Client: Our target is a type II toxin-antitoxin system VapC family toxin from Bacteroidota. The largely helical site mixes greasy side chains with acids and other polar groups. How does a nanobody cover the first kind without stranding the second?

The target: MGTQYLIDTNTVIEFLGGTLPPGGSIWVQNVINNNSHYLSVINQIELLSYNGSASENQILLDFIAATNVLSLTDDVVQKTINLRKQYKIKLPDAIIAATALVYDLTLVTRNISDFQKIESLVCINAHEQVE

The starting nanobody: QVQLQESGGGLVQAGGSLRLSCAGSGRFSESYIIAWFRQAPGKEREFVSSIFLLIGSTVYRDSVKGRFTIARDNAANAVYLQMNSLKPEDTAVYYCAASRFFEGRRYWGQGTQVTVSS

Computed backbone of the complex, before any changes:
């Protein structure tokens, strides 16, 4: 019955970097502690493309290893195609939205405006969460 | 700017133990990564261990895994490095470093000498 979340790259960066408001940071921590967090393959690529210190790189590897990273399945690919036929949406964003829709996940993003046109997609912003 | 103060260095016989401590000028933000580096004479400064305070993630150089432990000491508002089974090869000046995740800028302590005699 609990909500499951697809966490976008910027939210992960803001959580790890300490730039979320205190309520948002606690909320994200609870989602992680409840094992309710997922990443798309786009989010994995974006995070691991960061060229950081050895410590930072290992922290990101460990974070991703502890997370459920969702594959580009045939269902996700087909949904991505349909979304791009229906909406003006960039390919990476279409894959993220399609992943959330296929797996019935709430998308956690600060960039609501890019996704709000997709009526079936539930989006929330971690900055606005209170705990 | 964070100011860091190392303590706990000294002379110890091979097989012995030392505990290094790194205290900040103020409370460390949870977003800090606290790391230990070391530099032996004539060598490049090398990573030893780190802890990410937010989630407690630790990283160790392979050569120190199982012998060294990094941890936060909440009571002392410090990060320590417990060094066991010390070898002459561990002889170096040990430096504490602090950085915020994703920020790139690193703040350094002045260093503390560790000497391991055979």
């Amino acid at each position: 019955m609990g909500t499951q979340y697809l966490i976008d790259t910027n939210t992960v960066i803001e959580f790890l970097g300490g730039t979320l408001p205190p309520g948002g940071s606690i909320w994200v921590q609870n989602v992680i502690n409840n094992n309710s967090h997922y990443l798309s393959v786009i989010n994995q690529i974006e995070l691991l493309s960061y060229n950081g210190s050895a410590s930072e790189n290992q922290i990101l590897l460990d974070f991703i290893a502890a997370t459920n990273v969702l594959s580009l399945t045939d269902d996700v690919v087909q949904k991505t195609i349909n979304l791009r036929k229906q909406y003006k949406i960039k390919l990476p964003d279409a894959i993220i939205a399609a992943t959330a829709l296929v797996y019935d996940l709430t998308l956690v993003t600060r960039n609501i405006s890019d996704f709000q046109k997709i009526e079936s997609l539930v989006c929330i912003n971690a900055h606005e969460q209170v705990e | 700017q964070v100011q860091l103060q190392e303590s706990g260095g000294g002379l110890v016989q091979a097989g012995g133990s030392l505990r290094l401590s790194c205290a900040g000028s103020g409370r460390f933000s949870e977003s800090y990564i606290i790391a230990w580096f070391r530099q032996a004479p004539g060598k490049e400064r090398e990573f030893v261990s780190s802890i990410f305070l937010l989630i407690g993630s630790t990283v160790y150089r392979d050569s120190v895994k199982g012998r060294f432990t990094i941890a936060r000491d909440n009571a002392a508002n410090a990060v320590y490095l417990q060094m066991n089974s010390l070898k002459p090869e561990d002889t170096a000046v040990y430096y504490c470093a602090a950085s915020r995740f994703f920020e790139g800028r690193r703040y350094w302590g002045q260093g503390t000498q560790v000497t391991v005699s055979s």

Consultant: Every structure here is computed, and every verdict on binding rests on a predicted assessment of the interface rather than a measurement. Numbering runs sequentially along each chain, with no antibody scheme. CDR2 and CDR3 supply most of the initial contacts. Each trial edits the best design so far, which is the reference.

Client: What does the first trial, S31D/F52W, do?

Consultant: It is predicted to weaken binding greatly. In the reference, Ser31 in CDR1 rests against the target's Gly17, and Phe52 in CDR2 against its Leu16 and Ile59. The variant has no reliable pose. Added charge or added bulk could be responsible.

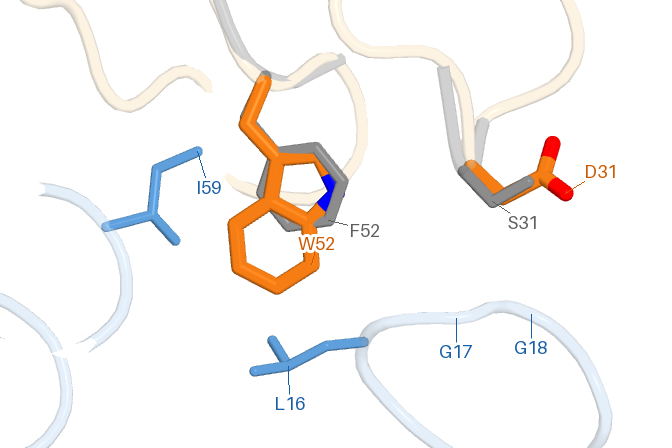
S31D/F52W overlaid on the earlier pose near target Leu16, Gly17 and Ile59, with old side chains gray, new ones orange and target residues blue. Dashes in these pictures mark polar contacts in a single prediction; only those that persist from model to model count as bonds in the text.

Client: And F28L/S57T?

Consultant: This pair comes out ahead in the prediction and becomes the reference. Ser57 in CDR2 only grazes the target's Ile59 and Asp62, whereas Thr57 packs against both, reaches Gln58 and hydrogen-bonds to Asp62. The binder's Ile55 also gains target Phe63, while its Ser31 leaves Gly17. Threonine's methyl and hydroxyl plausibly suit this mixed surface. CDR1 position 28 has no steady contact either way, but neither edit is isolated for credit.

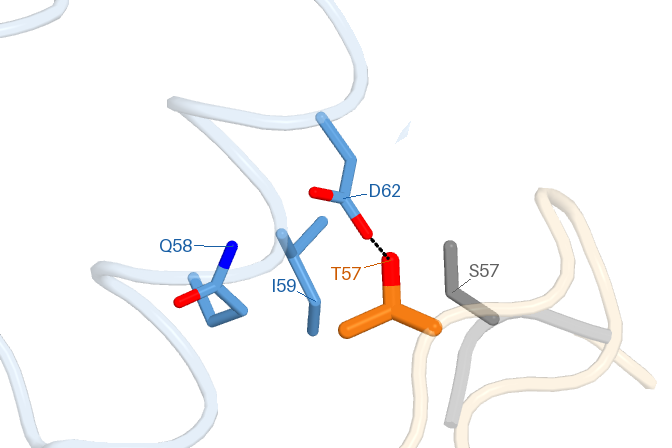
S57T beside target Gln58, Ile59 and Asp62.

Client: What about S50E/F52Q?

Consultant: The prediction puts it far behind. In CDR2, Ser50 hydrogen-bonds to the target's Ser55, and Phe52 covers its Leu16 and Ile59. No dependable pose remains. Glutamate may fit poorly near an acidic helix, or glutamine may be too polar for that patch.

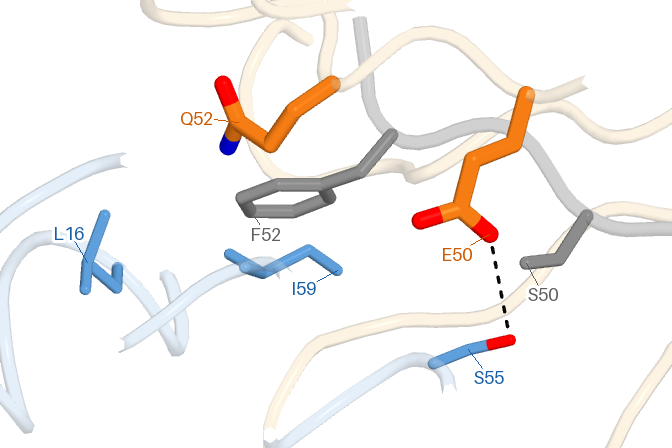
S50E/F52Q with target Leu16, Ser55 and Ile59.

Client: Suppose the edit is just S50G?

Consultant: That is predicted to weaken binding. Glycine has no hydroxyl, so the bond to target Ser55 disappears. The binder's Thr57 also loses its bond to target Asp62, and its Ile55 leaves Phe63. New contacts from binder Phe47 and Phe102 apparently do not compensate, suggesting that the serine helps seat CDR2.

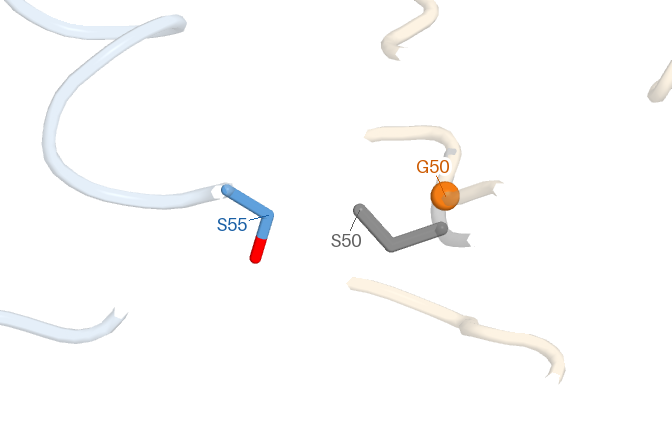
S50G opposite target Ser55.

Client: How does R100N fare in CDR3?

Consultant: It is predicted to be very damaging. Arg100 merely brushes the target's Gly17, Gly18 and Glu56, yet the variant cannot be placed with confidence. Such light contacts do not explain the loss, though arginine may support the loop or complement nearby negative charge.

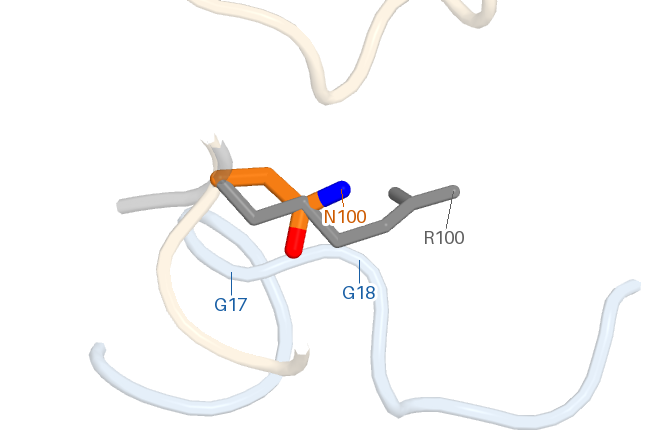
R100N overlaid on the earlier pose near target Gly17 and Gly18.

Client: What happens with I33H/L54I?

Consultant: Together they come out far behind in the prediction. Ile33 in CDR1 packs against target Ile59, and Leu54 in CDR2 against target Phe15 and Leu16. The variant's pose is uncertain. Histidine adds polarity and isoleucine branches closer to the backbone, so either could spoil the fit.

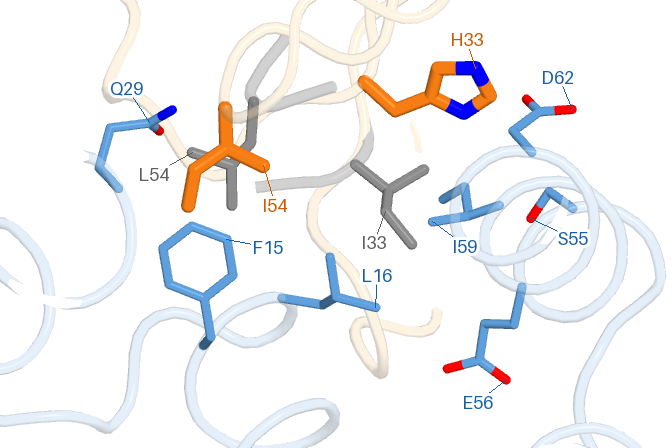
I33H/L54I with target residues including Phe15, Leu16 and Ile59.

Client: And F101S?

Consultant: Binding is predicted to weaken sharply. Phe101 in CDR3 spans the target's Leu16, Glu56, Ile59 and Leu60. With serine there is no trustworthy pose, probably because so small and polar a group cannot cover that mostly greasy surface.

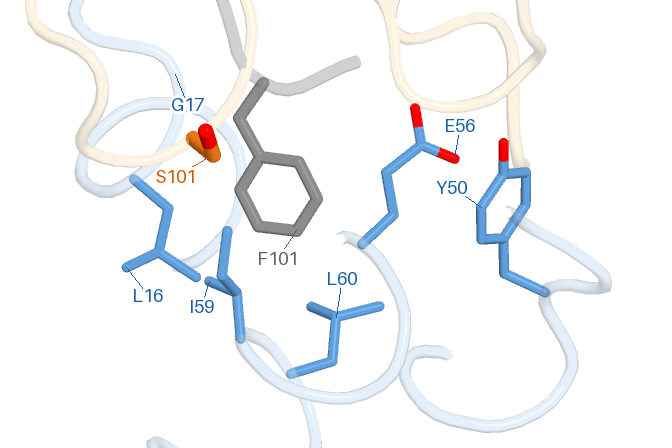
F101S among target Leu16, Glu56, Ile59 and Leu60.

Client: What about F101N at the same position?

Consultant: It also falls far behind in the prediction, without a settled pose. Asparagine is larger than serine, but its amide needs hydrogen-bond partners that the target's leucines and isoleucine cannot offer with their side chains. Both trials suggest a need for hydrophobic bulk.

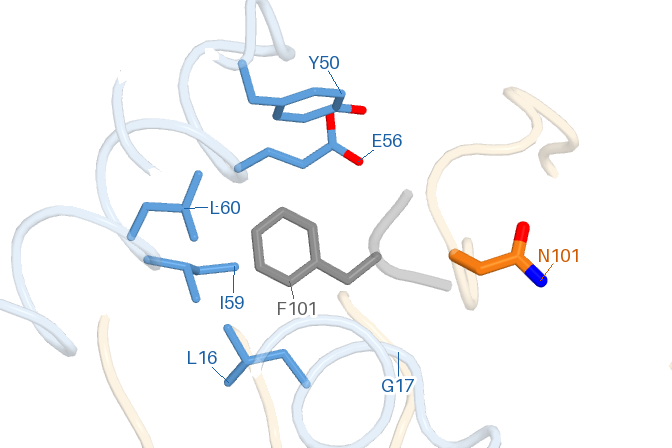
F101N overlaid on the earlier pose near target Leu16, Glu56, Ile59 and Leu60.

Client: How does I33E do?

Consultant: It is predicted to be highly damaging. Ile33's packing against target Ile59 gives way to an unreliable pose. Burying a carboxylate is costly, and target Glu56 lies nearby. A preference for a nonpolar side chain would fit the earlier histidine variant too.

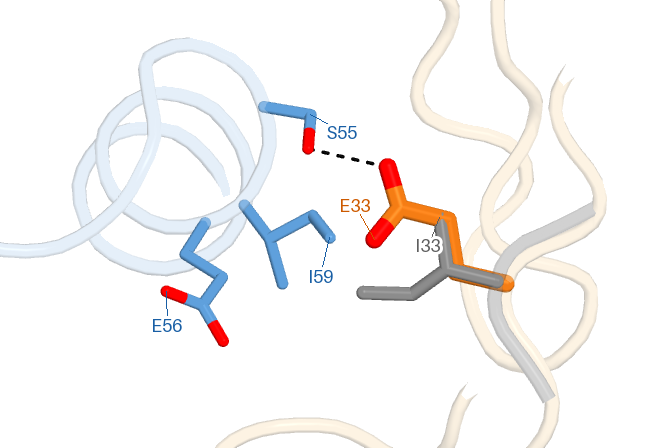
I33E near target Ser55, Glu56 and Ile59.

Client: What does T58F bring to CDR2?

Consultant: It is predicted to strengthen binding and joins the reference. The binder's Thr58 scarcely reaches target Gln58, and the new phenylalanine has no steady target contact. The binder's Ile55 does gain target Leu16, so the loop may settle differently, but the ring's own contacts offer no explanation.

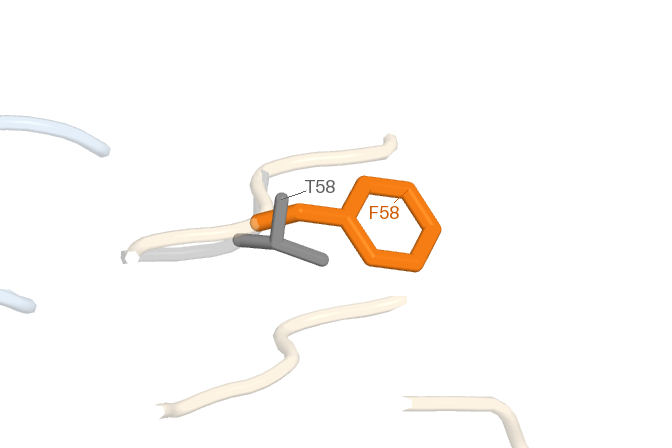
T58F, with no target residue close enough to draw.

Client: And I55K in that loop?

Consultant: The prediction places it well behind, by a large margin. The binder's Ile55 nestles against target Leu16, Ile59 and Phe63. Lysine instead forms a salt bridge with target Glu56 in a shifted pose, and binder Thr57 loses Gln58, Ile59 and its bond to Asp62. One charge pair seems poor compensation for that packing.

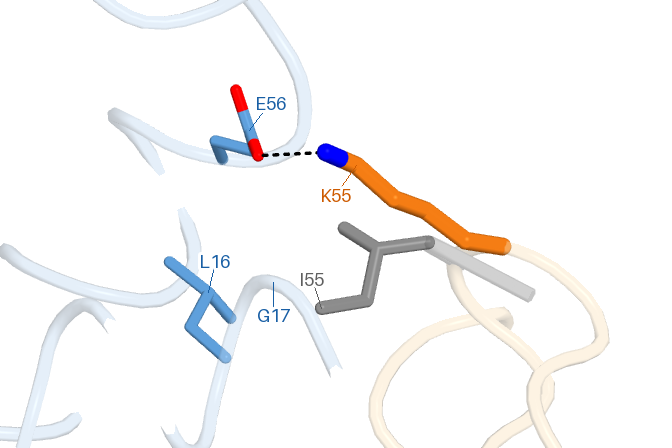
I55K with target Leu16, Gly17 and Glu56, the old binder overlaid on the new pose.

Client: What happens with F102G in CDR3?

Consultant: It is predicted to be tolerated, with about the same result, so the reference stands. Phe102 packs against target Ile13 and Tyr50 and hydrogen-bonds through its backbone to Glu56. Glycine loses the packing but keeps the bond, while binder Phe101 picks up Ile13. The ring therefore appears dispensable.

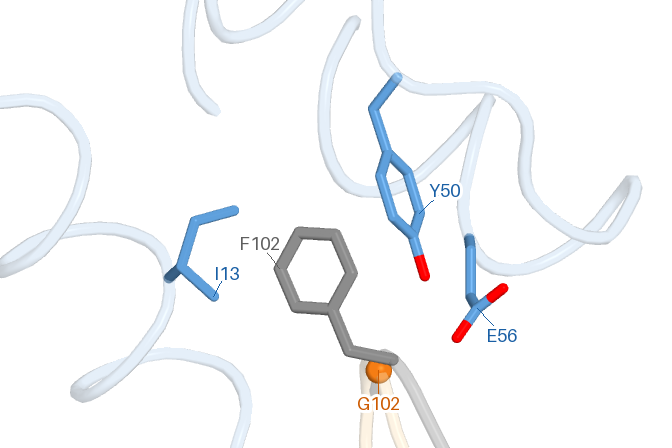
F102G near target Ile13, Tyr50 and Glu56.

Client: How about I55L?

Consultant: It comes out behind in the prediction. Leucine contacts target Phe15 instead of Leu16, Ile59 and Phe63. Binder Thr57 loses Gln58 and Asp62, although Phe102 gains target Leu16. Taken with lysine, this suggests that isoleucine's shape matters along with its hydrophobicity.

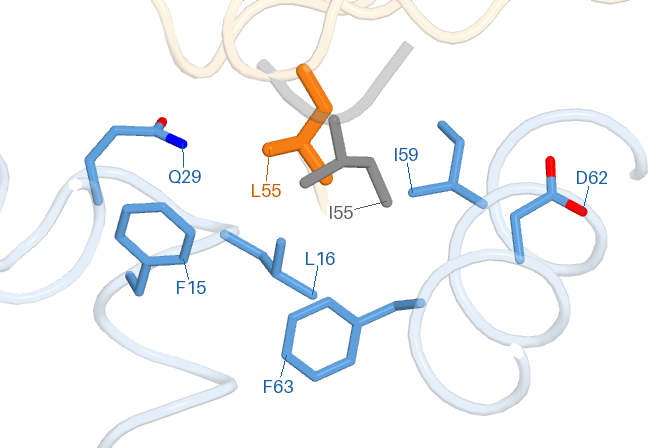
I55L among target Phe15, Leu16, Ile59 and Phe63.

Client: And F52L?

Consultant: A large loss of binding is predicted. Phe52 lies against target Leu16 and Ile59, whereas leucine yields no convincing pose. This isolated edit suggests that the flat ring fits particularly well, consistent with the paired tryptophan and glutamine trials.

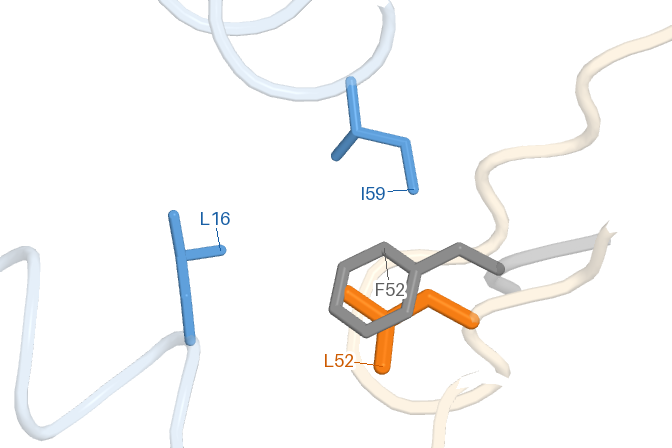
F52L facing target Leu16 and Ile59.

Client: What does V59L do?

Consultant: It is predicted to be severely damaging. Val59 in CDR2 packs against target Gln58, and the leucine variant has no secure placement. The longer side chain may crowd the helix, though that contact alone does not explain so large an effect.

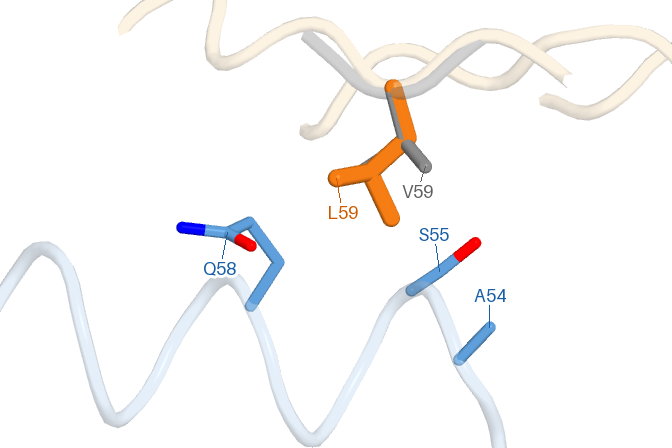
V59L overlaid on the earlier pose near target Ala54, Ser55 and Gln58.

Client: And F102L?

Consultant: This edit is predicted to be advantageous and enters the reference. Leu102 retains the packing on target Ile13 and Tyr50 and the backbone bond to Glu56, and adds packing against Glu56. Since glycine matches phenylalanine here, leucine may offer useful contact with an easier fit than the ring.

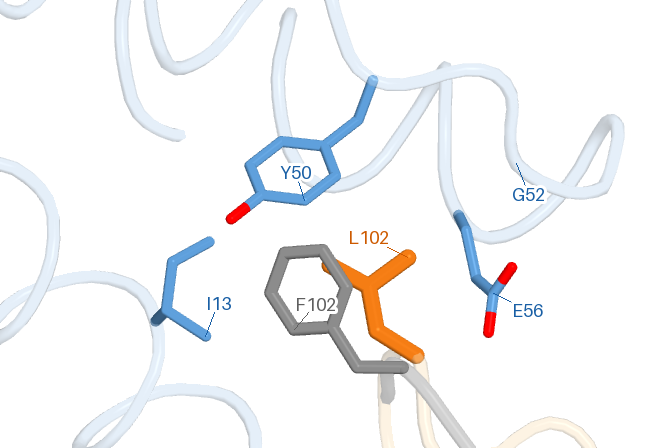
F102L beside target Ile13, Tyr50, Gly52 and Glu56.

Client: Which design is best overall?

Consultant: The one carrying F28L/S57T/T58F/F102L. It comes out far ahead of the start in the prediction, with a confidently modelled interface.

Its sequence: QVQLQESGGGLVQAGGSLRLSCAGSGRLSESYIIAWFRQAPGKEREFVSSIFLLIGTFVYRDSVKGRFTIARDNAANAVYLQMNSLKPEDTAVYYCAASRFLEGRRYWGQGTQVTVSS

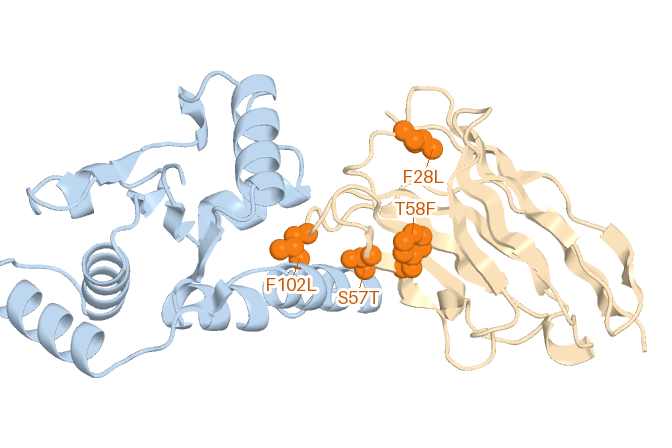
The final complex, with the target pale blue, the binder pale orange and side chains that differ from the start as orange spheres.

Client: So what does this target want from a binder?

Consultant: The predictions favor closely fitted hydrophobic side chains over the target's Ile13, Phe15, Leu16, Ile59, Leu60 and Phe63. On the binder, that means phenylalanine at 52 and 101, isoleucine at 33 and 55, and the smaller leucine at 102. Leu54 belongs to this patch too, though it is only edited in a pair. Compact Val59 suits the target's Gln58.

Around that patch, they favor hydroxyls on binder Ser50 and Thr57, bonding to target Ser55 and Asp62, and a backbone bond from binder position 102 to Glu56. They also favor keeping the binder's Arg100 and Phe58, for reasons the contacts leave open. They argue against polar or charged replacements in the greasy patch, and against assuming that similar hydrophobic residues are interchangeable: leucine is predicted to help at 102 but to hurt at 52, 55 and 59.